The target was the bacterial HTH-type transcriptional regulator NsrR: MNLTRFTDYSLRVLLYVATQSDNRLANIQEIATVYGISNHHLVKIVHKLGNLGLLETVRGRHGGIRLAIRPEDINVGWVVRQTEENWNIVECFDEENGFCILNPACRLKNILAKALQAYLAELDHYTLADLIINRETLQELLSSGIKES

The starting binder was an antibody Fv, numbered sequentially along each chain: VH: EVQLQESGPSLVKPSQTLSLTCSVTGDSYSSLAISWIRKFPGNKLEYMGYIAYDGDTNYHPSLKSRISITRDTSKNQHYLQLSSVTTEDTATYYCANMFPIYWGEGTLVTVSA VL: DIVLTQSPATLSVTPGDSVSLSCRASQSVSSILHWYQQKSHESPRLLIKYAKKLESGIPSRFSGSGSGTDFTLSINSVETEDFGMYFCQQNLLLLITFGGGTKLEIK

Predicted starting complex, target first:
């Protein structure tokens, strides 16, 4: 089981923005350069995170993006739940039919659902603040990708 | 920091439409997703719905037929409309961010004949 | 909808008492459960985030515990400024819900 690329990049965007100096606005181009991700993907990610109330934008020539709420308010498990659109752990559940009379009785499906809940419950113990405890080190690494020019 | 302030009439007659404005102010302005919450006289809180920063809305199912949340980004204002009100819609109305963490001061709206 | 049921509805105490407020969810919300205080004529104030995490600026006499469906807000040695309404709230889903509230009042 893998997180989608969208979820992975969403967490990376949040991490990047959270490690910026206070009140510094990040832009999509610098994030794209640091992570080697297309601007097209980042536009979609920033749009989704903004709709979730996690990012806000400042328009204009000197605009950019920043967190809309504090890093300690951003729960990792919550972000993963919002950016993963479906949880079909095993494709065969979905391929069997839109209705399956045996689904409530299927022991394998129930066991996998419990495993998924345990995975998410572990992530629910962490916030973005927990990921940036070493923010000075992270900031240096992320900045070296941009300052080359 | 972002500041939120509700405004609108404090008295509305039954069957009319309740209309409120949330003004968003601060030194720096940006698009902000906004939710509406109300507190009934018995101290019960109800989450009414939200408008995302791209304009998509999501409403509480019990209100879906009567509620409209809109915005004007050029004015930094968000609007709540609740149609066909009854005395049971008497409440203090708040605008807030999505979670919510930041709340407006609230405005009491009384629905009375 | 996820229904949050708070108990008791009213709790009458003397300053200095220690108290516990209960919030029960109709289905698991994992740790995505928050506590608010609301005093008369004020907006709600966040006390506890994600079941256990104390909000910055909130006195350490407040604490939270629980996960899944059963949650507790504890106040060790209630002070006169603590009287008011307390709400639990979940945002596991974007359409959030609140508990019915517990009124903490002076005996």
């Amino acid at each position: 089981m893998n997180l989608t690329r969208f979820t992975d990049y969403s967490l990376r965007v949040l991490l990047y923005v959270a490690t910026q100096s206070d009140n510094r606005l990040a832009n999509i181009q610098e994030i794209a350069t640091v992570y080697g991700i297309s601007n097209h993907h980042l536009v979609k990610i920033v749009h989704k995170l903004g709709n979730l109330g996690l990012l806000e934008t400042v328009r204009g020539r000197h605009g950019g993006i920043r967190l809309a709420i504090r890093p300690e308010d951003i729960n990792v498990g919550w972000v993963v739940r919002q950016t993963e659109e479906n949880w079909n752990i095993v494709e065969c559940f979905d391929e069997e039919n839109g209705f399956c009379i045996l689904n409530p009785a299927c022991r394998l499906k129930n066991i996998l659902a419990k495993a998924l809940q345990a995975y998410l419950a572990e992530l629910d113990h962490y916030t973005l603040a927990d990921l940036i405890i070493n923010r000075e080190t992270l900031q240096e690494l992320l900045s070296s990708g941009i300052k080359e020019s | 920091e972002v500041q939120l302030q509700e405004s609108g009439p404090s008295l509305v007659k039954p069957s009319q439409t309740l209309s409120l404005t949330c003004s968003v102010t601060g030194d720096s302005y940006s698009s902000l997703a906004i939710s509406w919450i109300r507190k009934f006289p018995g101290n019960k809180l109800e989450y009414m719905g939200y408008i995302a920063y791209d304009g998509d809305t999501n409403y509480h199912p019990s209100l879906k037929s009567r509620i409209s949340i809109t915005r004007d980004t050029s004015k930094n204002q968000h609007y709540l409309q609740l149609s066909s009100v009854t005395t049971e819609d008497t409440a203090t109305y708040y605008c807030a961010n999505m979670f919510p963490i930041y709340w407006g001061e609230g405005t009491l709206v009384t629905v009375s004949a | 909808d996820i229904v949050l049921t708070q108990s008791p509805a009213t709790l009458s105490v003397t300053p200095g008492d220690s108290v516990s407020l209960s919030c029960r969810a109709s289905q698991s919300v994992s740790s995505i459960l928050h506590w608010y205080q609301q005093k008369s004529h004020e907006s709600p104030r966040l006390l506890i985030k994600y079941a256990k995490k104390l909000e910055s600026g909130i006195p350490s006499r407040f604490s939270g515990s629980g996960s899944g469906t059963d949650f507790t807000l504890s106040i060790n040695s209630v002070e006169t400024e603590d009287f008011g309404m307390y709400f639990c709230q979940q945002n596991l889903l974007l359409l959030i819900t609140f508990g019915g509230g517990t009124k903490l009042e002076i005996k």

The heavy chain met a target helix bearing Gly50 and Asn51, the adjoining strand at Thr57, and a loop at Ile69. The light chain covered target Trp78 and its polar neighbours Asp73, Asn75, Arg81, Gln82 and Asp124. All structures and effects on binding were a prediction model's plausible guesses, not measurements. Each mutant was compared with the reference, the best design up to that point.

The first mutant combined heavy-chain Tyr102 to Trp with light-chain Ser31 to Gln and Ile32 to Arg. The isoleucine had rested against target Asp124, while the other two only grazed the surface. Predicted binding was severely impaired. No reliable pose emerged to explain this, although the new arginine may have been repelled by target Arg81.

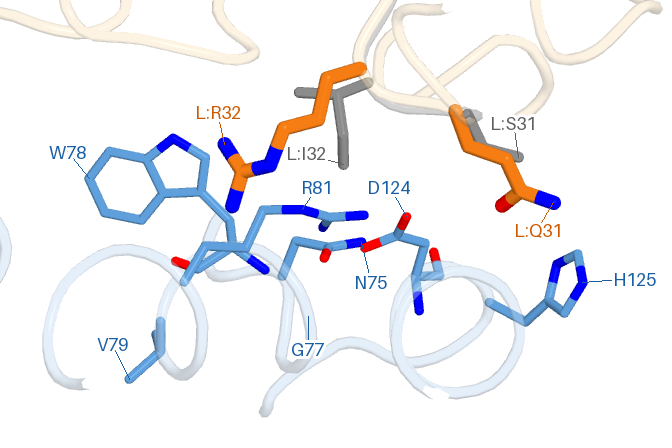
Light-chain Ile32 to Arg and Ser31 to Gln are overlaid on the reference pose near target Arg81 and Asp124, with old side chains gray, new ones orange and target residues blue. Dashes in these pictures mark polar contacts in a single prediction; some don't hold up in repeat predictions, and the text doesn't count them.

Heavy-chain Asp54 to Thr was paired with light-chain Ser31 to Asp. The aspartate had touched target His47 and hydrogen-bonded to Asn51; the serine had skimmed Asp124 and His125. This mutant was expected to bind about as avidly as the reference. Threonine kept a hydrogen bond to target Asn51 and the new aspartate stayed peripheral, which probably explained the tolerance.

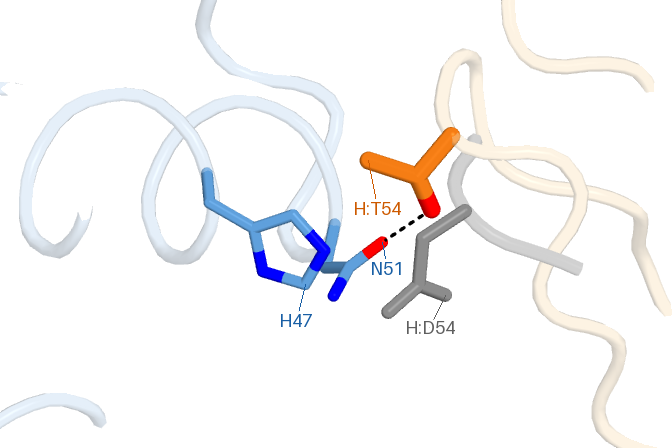
Heavy-chain Asp54 to Thr is shown with target His47 and Asn51.

Heavy-chain Asp54 to Asn and Phe99 to Gly came with light-chain Tyr50 to Asn and Leu94 to Thr. On the target, the aspartate had engaged Asn51, the tyrosine Asp73 and Asn75, and the phenylalanine and leucine a hydrophobic patch around Trp78. The mutant was modelled as a far weaker binder than the reference. It could not be placed with confidence, plausibly because so much packing surface had gone at once.

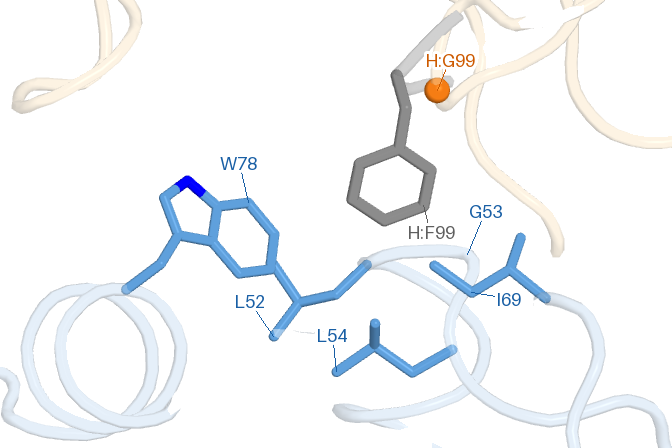
Heavy-chain Phe99 to Gly is shown with target Leu54, Ile69 and Trp78.

Heavy-chain Tyr29 to Asn and Ser30 to Val accompanied light-chain Ile32 to Tyr. The old tyrosine had brushed target residues 57 to 59, the serine had bonded to the Thr57 backbone, and the isoleucine had met Asp124. The replacements left the predicted hold tighter, and this mutant became the reference. Light-chain Tyr32 lay against target Asn75, Trp78, Arg81 and Asp124, hydrogen-bonding to each. Heavy-chain Asn29 paired backbone to backbone with target Arg59, and the valine met Glu56, although heavy-chain Phe99 lost packing. Either newly engaged region could have supplied the gain.

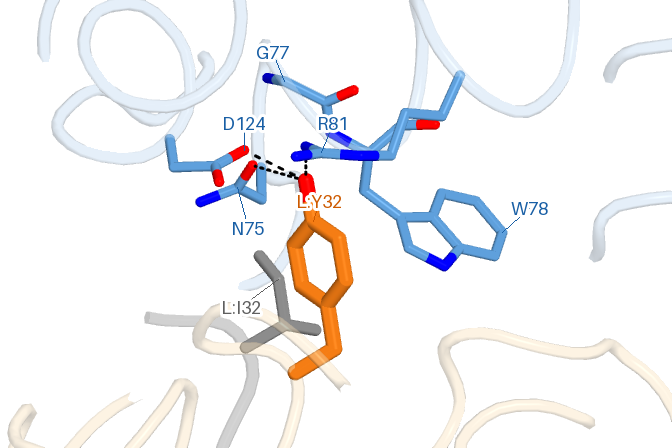
Light-chain Ile32 to Tyr is shown among target Asn75, Trp78, Arg81 and Asp124.

Heavy-chain Ala52 to Thr and Asn97 to Trp replaced residues that had, respectively, packed against target Asn51 and grazed Ile69. Set against the reference, computed binding was far inferior. Both new side chains contacted those same partners, but heavy-chain Tyr53 lost contacts with the target helix, and heavy-chain Ile101 left target Ile69. The added bulk probably displaced useful neighbours.

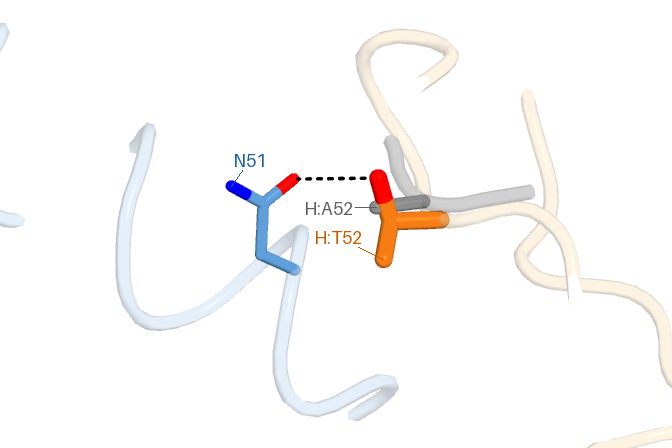
Heavy-chain Ala52 to Thr is shown beside target Asn51.

Light-chain Tyr32 to His and Leu92 to Phe changed the ring beside target Trp78 and a residue whose backbone had bonded to Gln82. Predicted binding was essentially preserved, and the reference stood. Histidine retained much of the packing and the hydrogen bonds to target Arg81 and Asp124, while phenylalanine leaned on Arg81. Another flat ring could apparently serve here.

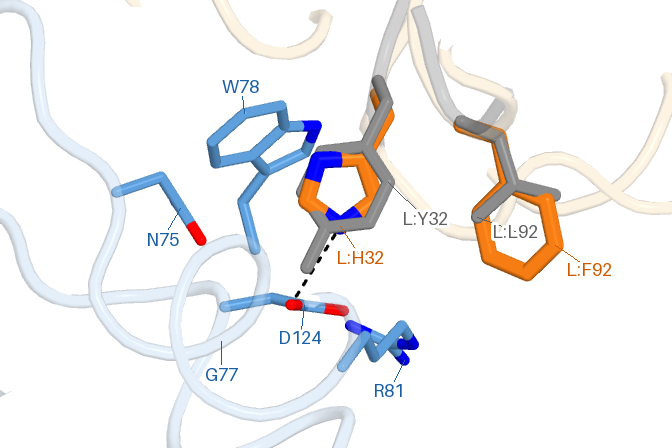
Light-chain Tyr32 to His and Leu92 to Phe are shown with target Trp78, Arg81 and Asp124.

Heavy-chain Ser31 to Asp was joined by light-chain Lys53 to Thr. The serine had hydrogen-bonded to target Thr57 and Arg59; the lysine had scarcely reached His125, Thr127 and Asp130. The mutant was expected to bind more avidly, and both replacements were carried forward. Aspartate kept the backbone pairing with target Thr57 and formed a salt bridge with Arg59, whereas threonine made no lasting contact. Charge complementarity was the likelier cause, though it was not tested alone.

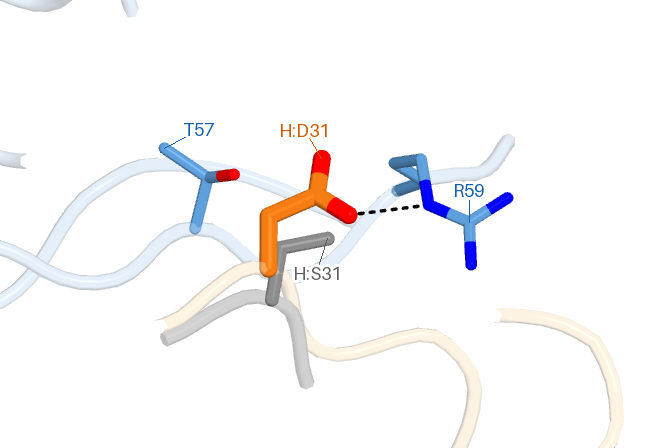
Heavy-chain Ser31 to Asp is shown with target Thr57 and Arg59.

Heavy-chain Ala52 to Gly, Tyr53 to Glu and Asp56 to Ser were combined with light-chain Glu55 to Asp. The alanine had touched target Asn51, the tyrosine had spanned helix and strand, the aspartate had lacked a steady partner, and the glutamate had paired with Arg70. This mutant was a stronger binder in the prediction and became the reference. Heavy-chain Glu53 hydrogen-bonded to the backbone and side chain of target Thr57, and the Arg70 salt bridge survived. Heavy-chain Ala33 and Met98 gained packing against target Asn51 and Leu52, suggesting that smaller side chains allowed a closer approach.

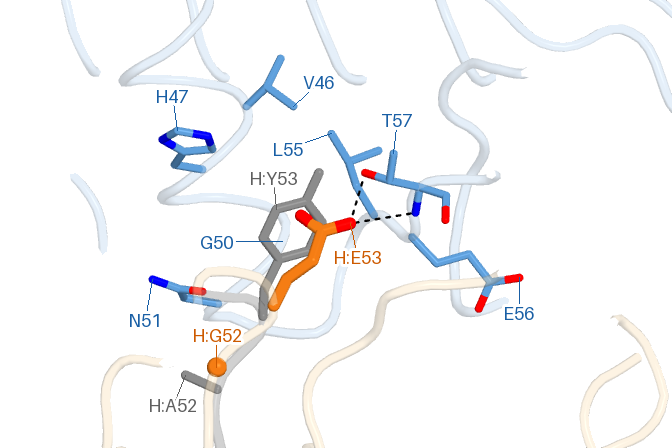
Heavy-chain Tyr53 to Glu and Ala52 to Gly are shown with target Gly50, Asn51 and Thr57.

Heavy-chain Met98 to Lys and Phe99 to Leu altered a methionine lying on target Leu52 and Gly53 and a ring now only skimming Ile69 and Asp73. They left the modelled hold looser than that of the reference. Lysine still met target Leu52, and leucine reached Ile69 and Trp78, but light-chain Leu94 lost its packing on target Leu52 and Trp78. A charge beside this hydrophobic patch may have been costly.

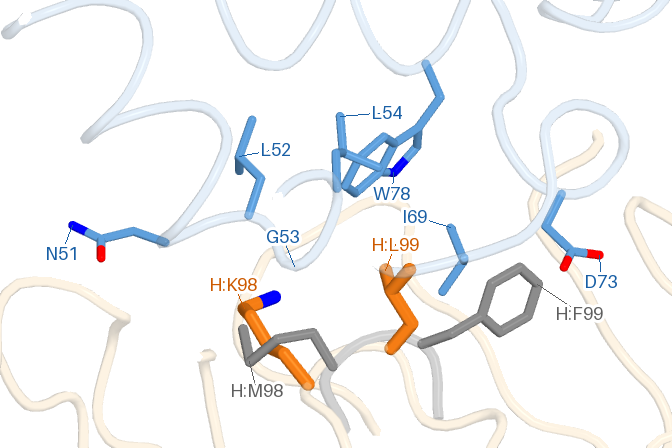
Heavy-chain Met98 to Lys and Phe99 to Leu are shown with target Leu52, Ile69 and Trp78.

The next mutant carried heavy-chain Ser28 to Ile, Asp54 to Glu, Asn97 to Tyr and Tyr102 to Leu. Only the aspartate, bonded to target Asn51, had made more than glancing contact. Against the reference, predicted binding proved greatly inferior. No dependable pose revealed why, although an aromatic residue at heavy-chain position 97 had again accompanied a large loss.

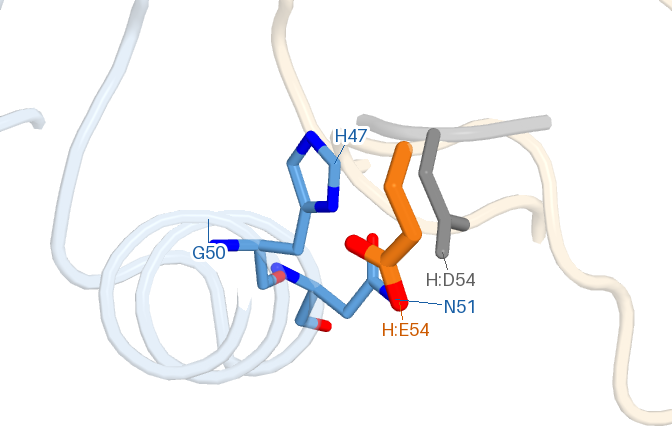
Heavy-chain Asp54 to Glu is overlaid on the reference pose near target His47, Gly50 and Asn51.

Heavy-chain Phe99 to Leu was then paired with light-chain Ser30 to Ala. The phenylalanine had lain loosely by target Ile69, and the serine had hydrogen-bonded to Asp124. Computed binding was impaired. Leucine touched target Trp78, but alanine could not keep the serine's bond, and light-chain Tyr32 lost its bond to target Arg81. A thinner polar network was a plausible cause.

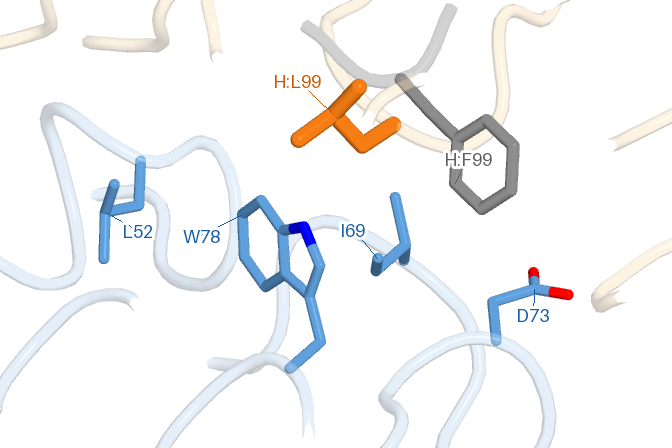
Heavy-chain Phe99 to Leu is shown with target Ile69, Asp73 and Trp78.

Heavy-chain Ile101 to Thr and light-chain Tyr32 to Arg replaced the isoleucine covering target Ile69 and Asp73 and the ring beside Trp78 and Arg81. The mutant was expected to bind far less avidly than the reference. Its placement was uncertain, so lost hydrophobic packing and repulsion from target Arg81 remained conjectures.

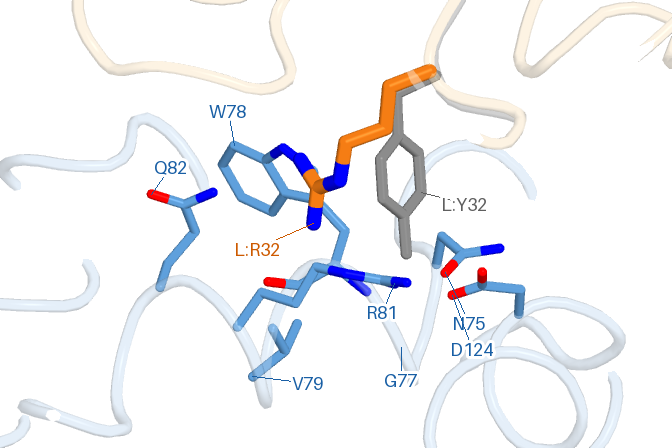
Light-chain Tyr32 to Arg is overlaid on the reference pose near target Trp78, Arg81 and Asp124.

Heavy-chain Asn29 to Asp, Glu53 to Gln and Phe99 to Leu came with light-chain Tyr32 to Phe. The old residues had met, in order, target Arg59, Thr57, the edge of Ile69 and the surroundings of Trp78. The mutant was little different in predicted binding, and the reference was retained. Aspartate kept the backbone pairing with target Arg59, glutamine still bonded to Thr57, and leucine packed against Ile69. Phenylalanine preserved the tyrosine's packing without its hydrogen bonds, implying that the ring mattered more than the hydroxyl.

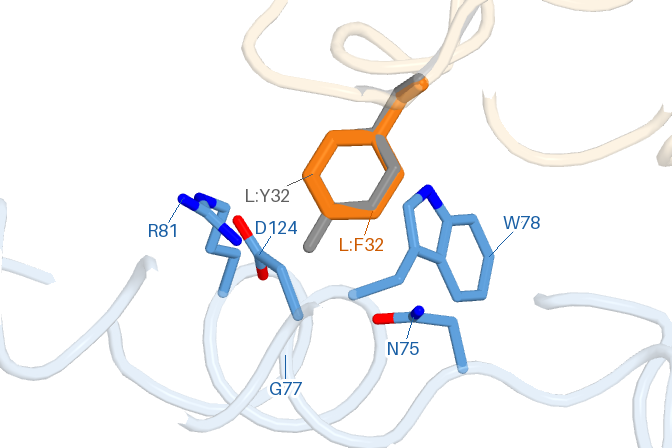
Light-chain Tyr32 to Phe is shown among target Asn75, Trp78, Arg81 and Asp124.

Heavy-chain Ser28 to Val, Val30 to Thr, Leu32 to Ser and Gly52 to Phe were made together. The old valine had rested on target Glu56, and the others had brushed Arg59, Glu56 and Asn51. The replacements left the computed hold much looser. Threonine and serine engaged target Glu56 and phenylalanine met Asn51, but heavy-chain Ala33 lost its packing, and heavy-chain framework residues Thr73 and Asn76 lost hydrogen bonds to target Arg59. Bulk at heavy-chain position 52 may again have wedged the surfaces apart.

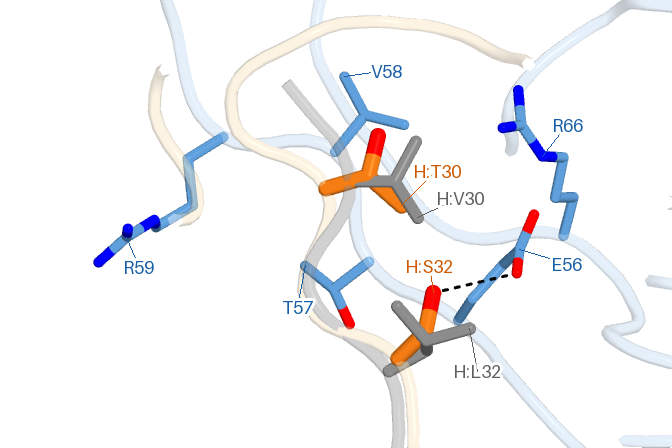
Heavy-chain Val30 to Thr and Leu32 to Ser are shown with target Glu56, Thr57 and Arg59.

Heavy-chain Asp54 to Gly, Ser56 to Thr and Ile101 to Thr changed residues that had, respectively, bonded to target Asn51, grazed it, and covered Ile69 and Asp73. Compared with the reference, modelled binding was far inferior. The antibody adopted a different pose, with heavy-chain Gly54 and Thr56 bonding to target Glu85. Removing anchors at both helix and loop probably unseated it.

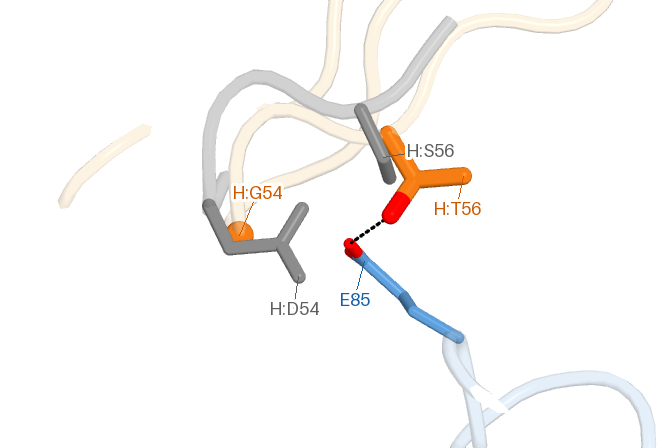
Heavy-chain Asp54 to Gly and Ser56 to Thr are shown near target Glu85, with the reference overlaid on the mutant's pose.

The best design was the eighth mutant, predicted to bind far better than the start through a confidently modelled interface. It carried heavy-chain Asn29, Val30, Asp31, Gly52, Glu53 and Ser56, with light-chain Tyr32, Thr53 and Asp55.

Its sequence was: VH: EVQLQESGPSLVKPSQTLSLTCSVTGDSNVDLAISWIRKFPGNKLEYMGYIGEDGSTNYHPSLKSRISITRDTSKNQHYLQLSSVTTEDTATYYCANMFPIYWGEGTLVTVSA VL: DIVLTQSPATLSVTPGDSVSLSCRASQSVSSYLHWYQQKSHESPRLLIKYAKTLDSGIPSRFSGSGSGTDFTLSINSVETEDFGMYFCQQNLLLLITFGGGTKLEIK

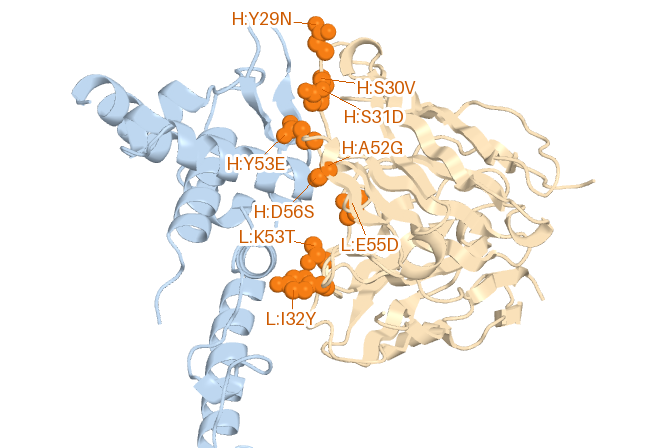
The final complex is shown with the target pale blue, the binder pale orange and side chains that differ from the start as orange spheres.

On the light chain, the predictions favored an aromatic ring at position 32 against target Trp78, Arg81 and Asp124, with Tyr, His and Phe all serving. Light-chain Ser30 and Tyr50 supplied hydrogen bonds, and Leu94 hydrophobic cover. On the heavy chain, they favored backbone pairing from positions 29 and 31, an acid at 31 facing target Arg59, a very small residue at 52, and hydrogen-bonding side chains at 53 and 54 for target Thr57 and Asn51. Heavy-chain positions 98, 99 and 101 were best kept hydrophobic.

The replacements to avoid were Arg at light-chain 32, loss of the hydroxyl at light-chain 30, bulk at heavy-chain 52 or 97, and Lys98, Gly99 or Thr101 in the heavy chain. Each was tried only alongside other replacements, so each warning remained an inference from the predictions.